An arginine on a helix stands at one edge of this binding site, beside a sheet whose exposed face mixes leucine and valine with lysine and small polar residues. The target is an archaeal KH domain-containing protein, and the binder is a nanobody. All structures and binding outcomes here are computed predictions, not measurements.

Target sequence: MAFFKDKTGVSPINCIGVNGSIIFVVESGSAKKAVGQNGEKVKAISSALKKDIKIVERGKTMEDTIEKFIYPIPFNSSKVVKGTLAILLKNPEDRKKLNGNGRKTLRQLRELVKMYHQNVRSVQLL

Starting nanobody: QVQLVETGGGLVQPGGSLRLSCTASGFTVGTNTMTWYRQAPGKQRELVAVIFGGTDITNYTDSVRGRFTISRDNTKNMVYLQMNSLKPEDTAVYYCNVPGSDSWGQGTQVTVSS

Predicted starting complex, target first:
């Protein structure tokens, strides 16, 4: 999206819209430049677009991306089974932290992981 | 309203066997991923076994692999955990759970002792 590059100086790899929010996927090492000092560039874009903005660096693997996206919540492993991404959390009590706000974080993660597994249709926390 | 009731626990000697049962209401067991967790005194709950919804694909934590078997009976809407070759370290309260549920039942106590 040209607006994003104009405001941040970073060309996004992908732009994902999910219920009132937009995820910009950038190459590894570019997120700091895109966010700006104290997040000022992201705040400016969020105000201009009237959307929640997230910037995510593309990981080499799906699990690298999951780890960064749900940080600081640890998980042990993940598996895709018939269109479902199952994530085994280290502590099952952490499911509450990710299930909040109408499952917004899980819907964002579902769309984000499609760049590794196009057919993922749901995310389950174990 | 989702409800899960665990039964079948008890006291057993090392090397013994138990079969745990989980009766589900408020949803269909066969189409949902079902899990068994356990919690030993002073520890956090840990996943023991999973059977993935709409499939017969299962997985287990390493310490029980080869000894425990998760299964379900869709006609009775029940989930089972067959536990063989039990060890003292298997002593815990066992819970069944469905992903997305924040509610835990009372569980069923399994005690493995001489």
């Amino acid at each position: 999206m040209a607006f994003f590059k104009d405001k941040t100086g970073v060309s996004p790899i992908n732009c994902i819209g999910v219920n009132g929010s937009i995820i910009f996927v950038v190459e590894s090492g570019s997120a700091k430049k895109a966010v700006g000092q104290n997040g000022e560039k992201v705040k400016a874009i969020s105000s201009a677009l009237k959307k929640d903005i997230k910037i995510v660096e593309r990981g080499k693997t799906m699990e690298d991306t999951i780890e960064k996206f749900i940080y600081p919540i640890p998980f042990n492993s993940s598996k895709v089974v018939k269109g479902t991404l199952a994530i085994l959390l280290k502590n099952p009590e952490d499911r509450k932290k990710l299930n909040g706000n109408g499952r917004k974080t899980l819907r964002q993660l579902r769309e984000l992981v499609k760049m590794y597994h196009q057919n993922v249709r749901s995310v389950q926390l174990l | 309203q989702v409800q899960l009731v665990e039964t079948g626990g008890g006291l057993v000697q090392p090397g013994g066997s138990l079969r745990l049962s989980c009766t589900a209401s408020g949803f269909t067991v066969g189409t949902n991923t079902m899990t068994w967790y356990r919690q030993a005194p002073g520890k956090q709950r840990e996943l023991v076994a999973v059977i993935f919804g709409g499939t017969d694909i299962t997985n287990y934590t390493d310490s029980v692999r080869g000894r425990f078997t998760i299964s379900r009976d869709n006609t009775k809407n029940m989930v089972y955990l067959q536990m063989n070759s039990l060890k003292p370290e298997d002593t815990a309260v066992y819970y069944c759970n469905v992903p997305g549920s924040d509610s835990w039942g009372q569980g069923t106590q399994v005690t493995v002792s001489s």

Numbering runs sequentially along each chain, rather than following an antibody scheme. Every change is in the nanobody, and the starting design is the first to hold the place of best design so far.

## Variant 1: Ser101 and Asp102

We begin in CDR3, with tyrosine in place of Ser101 and serine in place of Asp102. Ser101 hydrogen-bonds through its backbone to the target's Arg95, while Asp102 grazes the target's Lys96. For this variant, the predicted strength of binding shrinks. No reliable binding arrangement emerges; perhaps the bulky ring disturbs the loop beside Arg95.

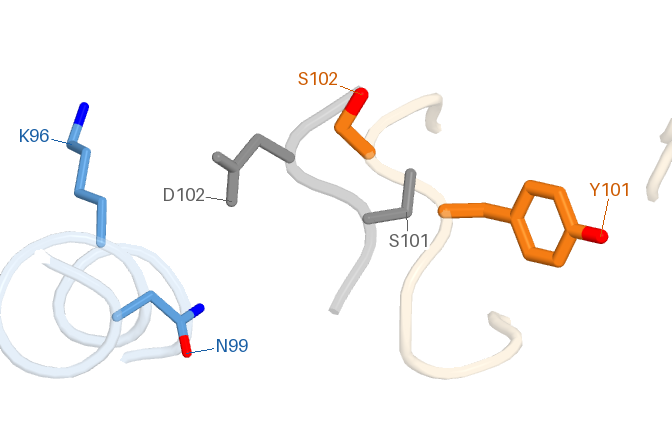
Tyr101 and Ser102 near the target's Lys96 and Asn99, with old side chains gray, new ones orange and target residues blue. Dashes in these pictures mark polar contacts in a single prediction; the text follows the consensus of the predictions, so the two can differ.

## Variant 2: Ser101 and Asp102

The same pair, facing the target's Arg95 and Lys96, now has lysine in place of Ser101 and asparagine in place of Asp102. These changes greatly weaken predicted binding, and the nanobody's placement becomes uncertain. Adding a positive charge and removing a negative one plausibly suits this basic patch poorly.

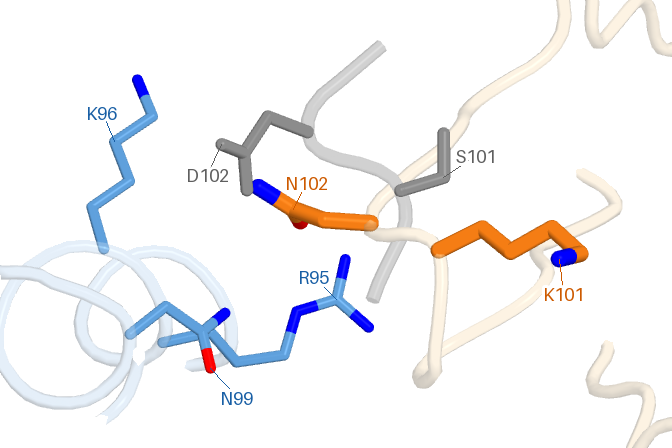
Lys101 and Asn102, laid onto the earlier pose, with the target's Arg95, Lys96 and Asn99.

## Variant 3: Pro99 and Asp102

Next come leucine in place of Pro99, which rests against the target's Leu126, and leucine in place of Asp102, near the target's Lys96. After these changes, the predicted affinity is much lower. With no dependable complex to inspect, we can only suspect that the greasy side chains fit this partly polar region badly.

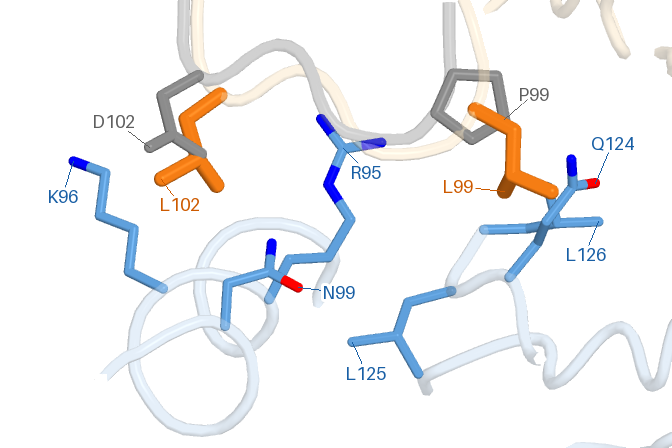
Leu99 and Leu102, laid onto the earlier pose, with the target's Arg95, Lys96, Gln124 and Leu126.

## Variant 4: Gly100 and Asp102

This variant has tryptophan in place of Gly100, which makes no lasting contact, and alanine in place of the lightly engaged Asp102. The predicted strength of binding persists at about the same level. Neither new residue holds the target steadily, which may explain the tolerance, though the binder's Ile57 now meets the target's Lys82. The starting design is kept.

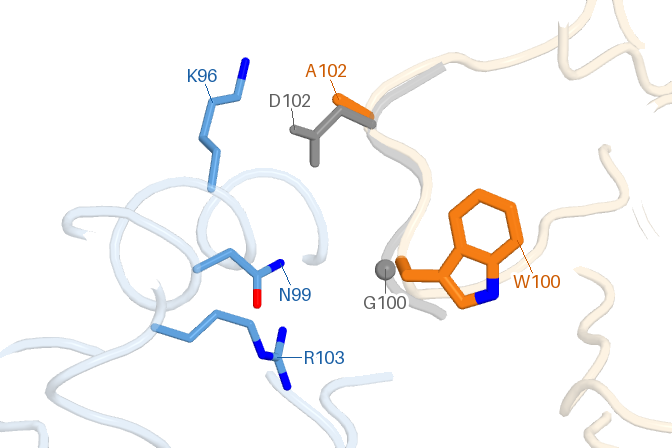
Trp100 and Ala102 with the target's Lys96, Asn99 and Arg103.

## Variant 5: Thr35 and Phe52

In CDR1, serine goes in place of Thr35, which brushes the target's Leu126. In CDR2, isoleucine goes in place of Phe52, whose ring lies on the target's Val81 and Ala86. The pair sharply weakens predicted binding and leaves no trustworthy pose. Both side chains are smaller, so the hydrophobic face may be left poorly covered.

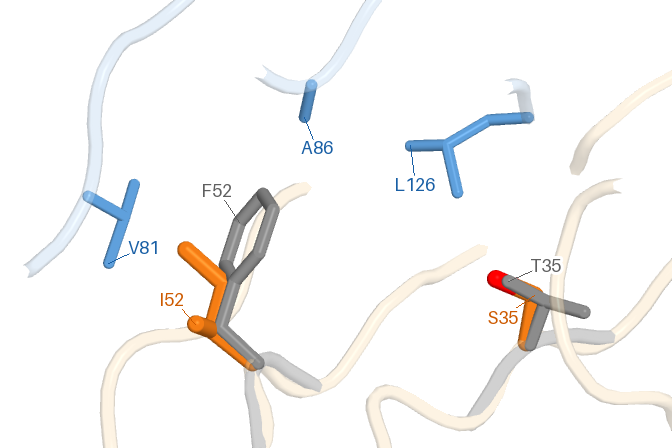
Ser35 and Ile52, laid onto the earlier pose, with the target's Val81, Ala86 and Leu126.

## Variant 6: Phe52 and Ile57

Here we have histidine in place of Phe52, over the target's Val81 and Ala86, and asparagine in place of Ile57, which skims the target's Lys79 and Val81. Afterward, the computed affinity is far lower, and the docking is unresolved. Both replacements are more polar, probably a poor match for the sheet's nonpolar surface.

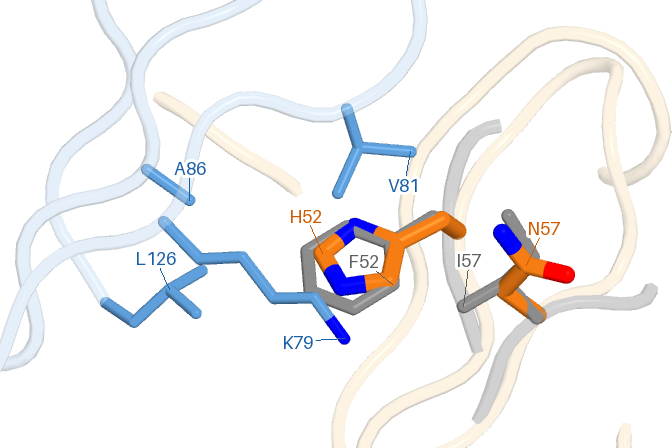
His52 and Asn57, laid onto the earlier pose, with the target's Lys79, Val81, Ala86 and Leu126.

## Variant 7: Phe52 and Gly54

Methionine in place of Phe52, the ring on the target's Val81 and Ala86, comes with aspartate in place of Gly54, just touching the target's Lys82. For this variant, the modelled strength of binding shrinks greatly. No convincing complex forms. A flexible chain may be a poor substitute for a flat ring, though the aspartate could also be responsible.

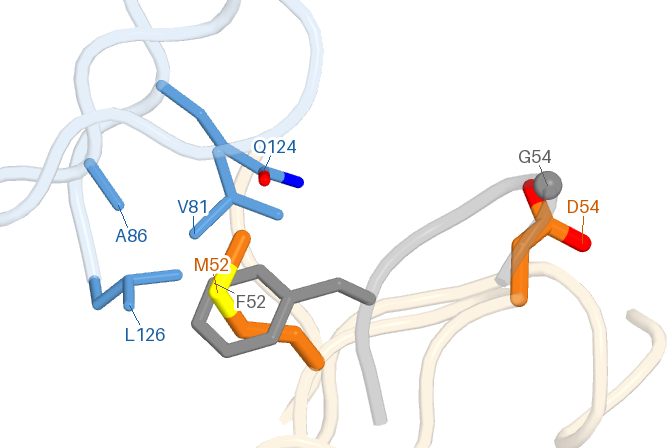
Met52 and Asp54 with the target's Val81, Ala86, Gln124 and Leu126.

## Variant 8: Thr55 and Pro99

Now valine stands in place of Thr55, which leans on the target's Lys82, and leucine in place of Pro99, against the target's Leu126. This combination weakens predicted binding severely, leaving the pose in doubt. Leu99 also appears in variant 3, making it a suspect, but neither variant tests it alone.

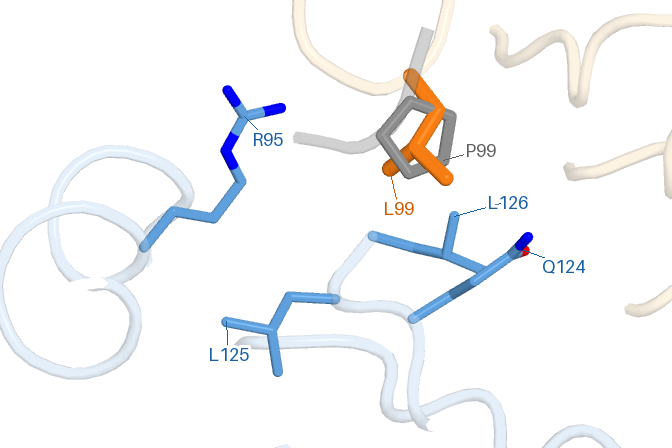
Leu99 with the target's Arg95, Gln124, Leu125 and Leu126.

## Variant 9: Asn97 and Asp102

This variant puts aspartate in place of Asn97, a hydrogen-bond partner of the target's Arg95, and leucine in place of Asp102, beside the target's Lys96. After these changes, the predicted affinity is lower.

Asp97 forms a salt bridge with Arg95, and Leu102 still only grazes Lys96. The binder's Tyr37 and Trp104 gain contacts with the target's Leu126 and Glu93, respectively. However, Pro99 loses Leu126 and Ser101 loses its bond to Arg95. A new salt bridge apparently need not repay what the rest of a loop gives up.

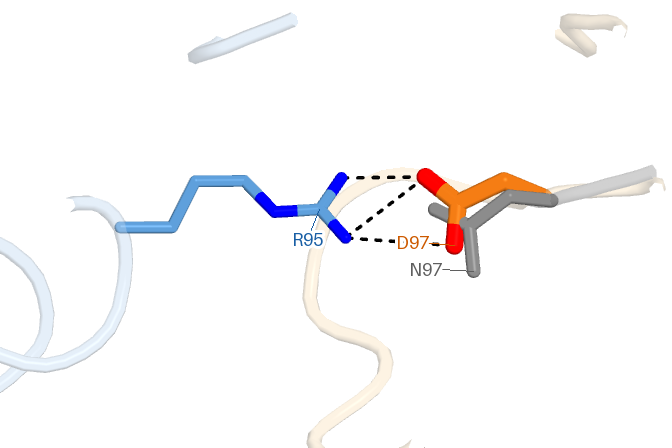
Asp97 with the target's Arg95.

## Variant 10: Thr33 and Gly54

Isoleucine goes in place of Thr33, which hydrogen-bonds to the target's Gln124, and also in place of Gly54, at the fringe of the target's Lys82. The expected strength of binding shrinks markedly, and no pose is credible. Isoleucine cannot supply threonine's hydroxyl bond, which may matter, but the two effects cannot be separated.

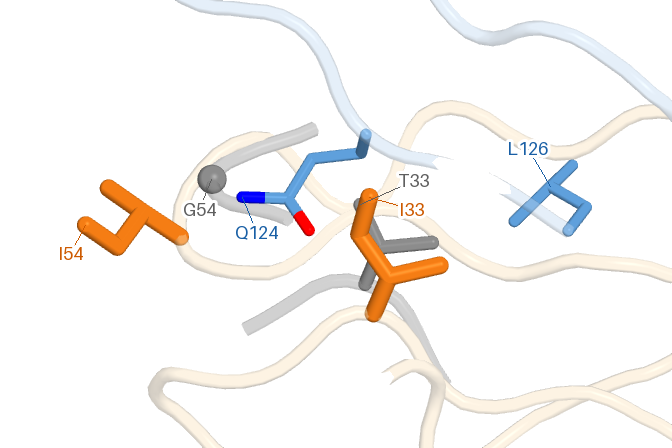
Ile33 and Ile54 with the target's Gln124 and Leu126.

## Variant 11: Thr33 and Pro99

We next see histidine in place of Thr33, bonded to the target's Gln124, and glutamine in place of Pro99, resting on the target's Leu126. Together they greatly improve predicted binding, and this becomes the best design so far.

The nanobody shifts. His33 lies against the target's Val81 and Leu126, while Gln99 contacts Gln124 and makes a backbone hydrogen bond to it. In the framework, Tyr37 bonds to the target's Arg95 and the backbone of Leu126, and Arg45 meets the target's Pro92. The binder's Thr55 leaves the target's Lys82.

The two positions effectively trade partners. Histidine offers a flat ring for packing, and replacing proline frees a backbone NH, so both may contribute.

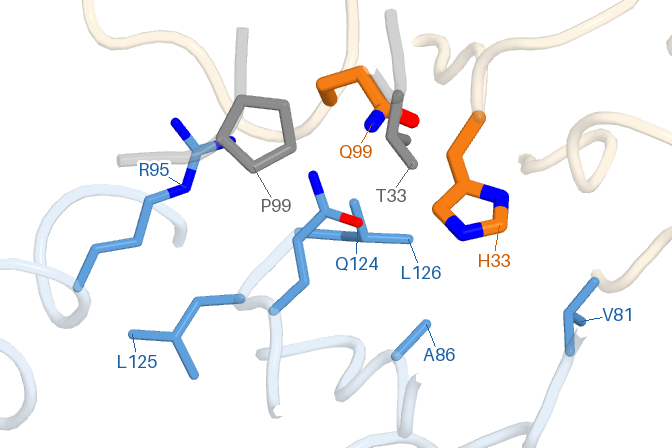
His33 and Gln99 with the target's Val81, Ala86, Arg95, Gln124 and Leu126.

## Variant 12: Ile57 and Asp102

With His33 and Gln99 carried forward, tyrosine goes in place of Ile57, now against the target's Lys79, and glutamine in place of Asp102, now salt-bridged to the target's Arg95. Afterward, the predicted affinity is about the same. Tyr57 keeps the Lys79 contact, while Gln102 hardly reaches Arg95. The salt bridge seems dispensable, unless the tyrosine compensates. Neither change is kept.

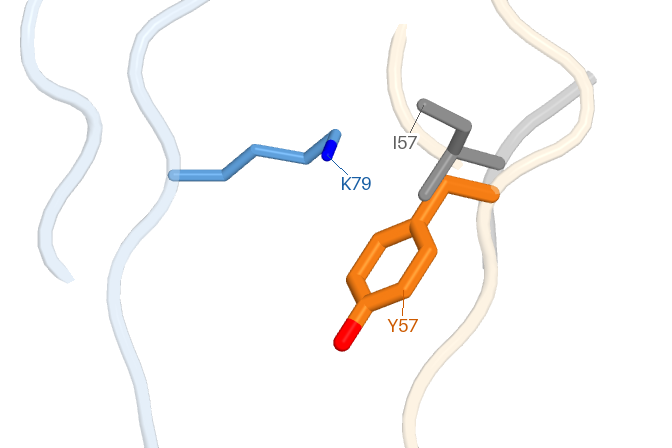
Tyr57 with the target's Lys79.

## Variant 13: Gly100 and Ser101

Asparagine in place of Gly100 accompanies lysine in place of Ser101. Both old residues now hydrogen-bond to the target's Arg95 through their backbones. For this variant, the computed strength of binding shrinks steeply, and the pose is unreliable. As in variant 2, lysine may be repelled by the basic patch; losing glycine could also strain the loop.

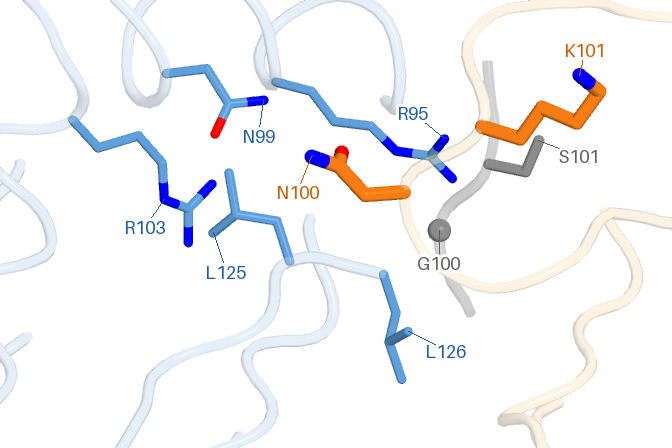
Asn100 and Lys101 with the target's Arg95, Asn99, Arg103 and Leu126.

## Variant 14: His33 and Val50

Here valine is in place of His33, which covers the target's Val81 and Leu126, and methionine is in place of Val50, which sits on the target's Leu88. The changes weaken predicted binding drastically, with no clear placement. Valine may be too short to span the ring's partners, or methionine too long beside Leu88.

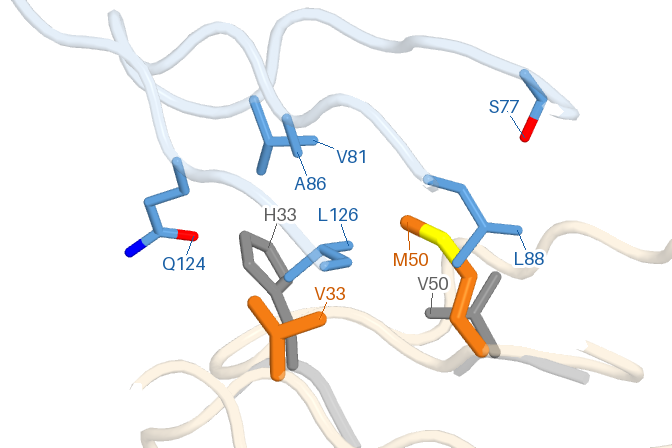
Val33 and Met50 with the target's Val81, Ala86, Leu88 and Leu126.

## Variant 15: Phe52 and Gly54

This variant has serine in place of Phe52, which now lies on the target's Lys79, and proline in place of Gly54, now without a steady partner. After these changes, the modelled affinity is much lower.

Neither new residue engages the target consistently. His33 also loses the target's Val81, Gln99 its backbone bond to Gln124, and Asp102 its salt bridge to Arg95. Removing the ring or stiffening CDR2 seems to loosen even distant contacts.

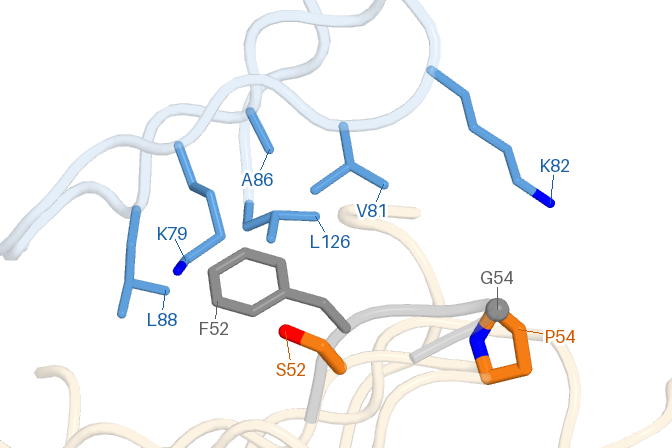
Ser52 and Pro54 with the target's Lys79, Val81, Lys82, Ala86 and Leu88.

## Variant 16: Phe52 and Gly54

Tryptophan goes in place of Phe52, on the target's Lys79, and isoleucine in place of the unengaged Gly54. For this variant, the predicted strength of binding grows, and both changes are kept.

Trp52 spreads across the target's Ser77, Ser78, Lys79, Ala86, Leu88 and Leu126, while Ile54 reaches the target's Lys82. This added packing apparently outweighs the loss of Tyr37's bond to the Leu126 backbone and Gln99's backbone bond to Gln124. The broad indole is a tempting explanation, but it is never tested alone. Ile54 also appears in variant 10, so its value may depend on its neighbors.

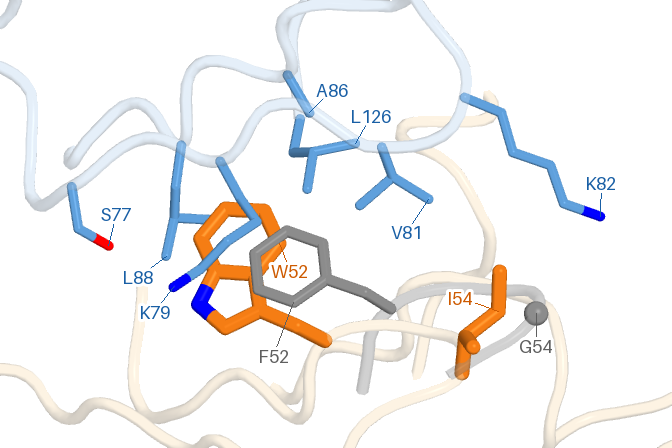
Trp52 and Ile54 with the target's Ser77, Lys79, Lys82, Ala86, Leu88 and Leu126.

## What the target asks of a binder

The best design overall is variant 16, carrying His33, Trp52, Ile54 and Gln99. It is predicted to bind far better than the start, with a confidently modelled interface.

Final nanobody: QVQLVETGGGLVQPGGSLRLSCTASGFTVGTNHMTWYRQAPGKQRELVAVIWGITDITNYTDSVRGRFTISRDNTKNMVYLQMNSLKPEDTAVYYCNVQGSDSWGQGTQVTVSS

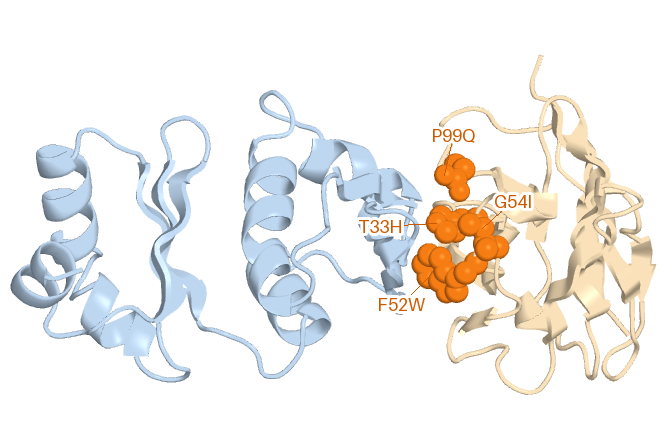
The final complex, with the target pale blue, the binder pale orange and the changed side chains as orange spheres.

On the target's sheet, the predictions favor rings: a large aromatic at binder position 52, and histidine at 33, paired with glutamine at 99, to cover the target's Val81 and Leu126. Aliphatic side chains complete this face, with Val50 and Leu47 on the target's Leu88, Ile54 on its Lys82 and Ile57 on its Lys79. At the edge, the binder's Asn59 and the backbone of Tyr60 hydrogen-bond to the target's Asn76.

At the helix, they favor polar partners for the target's Arg95: Tyr37, Asn97 and the backbones of Gly100 and Ser101, with Asp102 seemingly more replaceable. The framework's Tyr37, Arg45 and Trp104 surround the target's Pro92.

The predictions argue against smaller or more polar residues at 52, lysine or tyrosine at 101, leucine at 99 and branched aliphatics at 33. Since every variant changes two residues, each of these warnings remains an inference.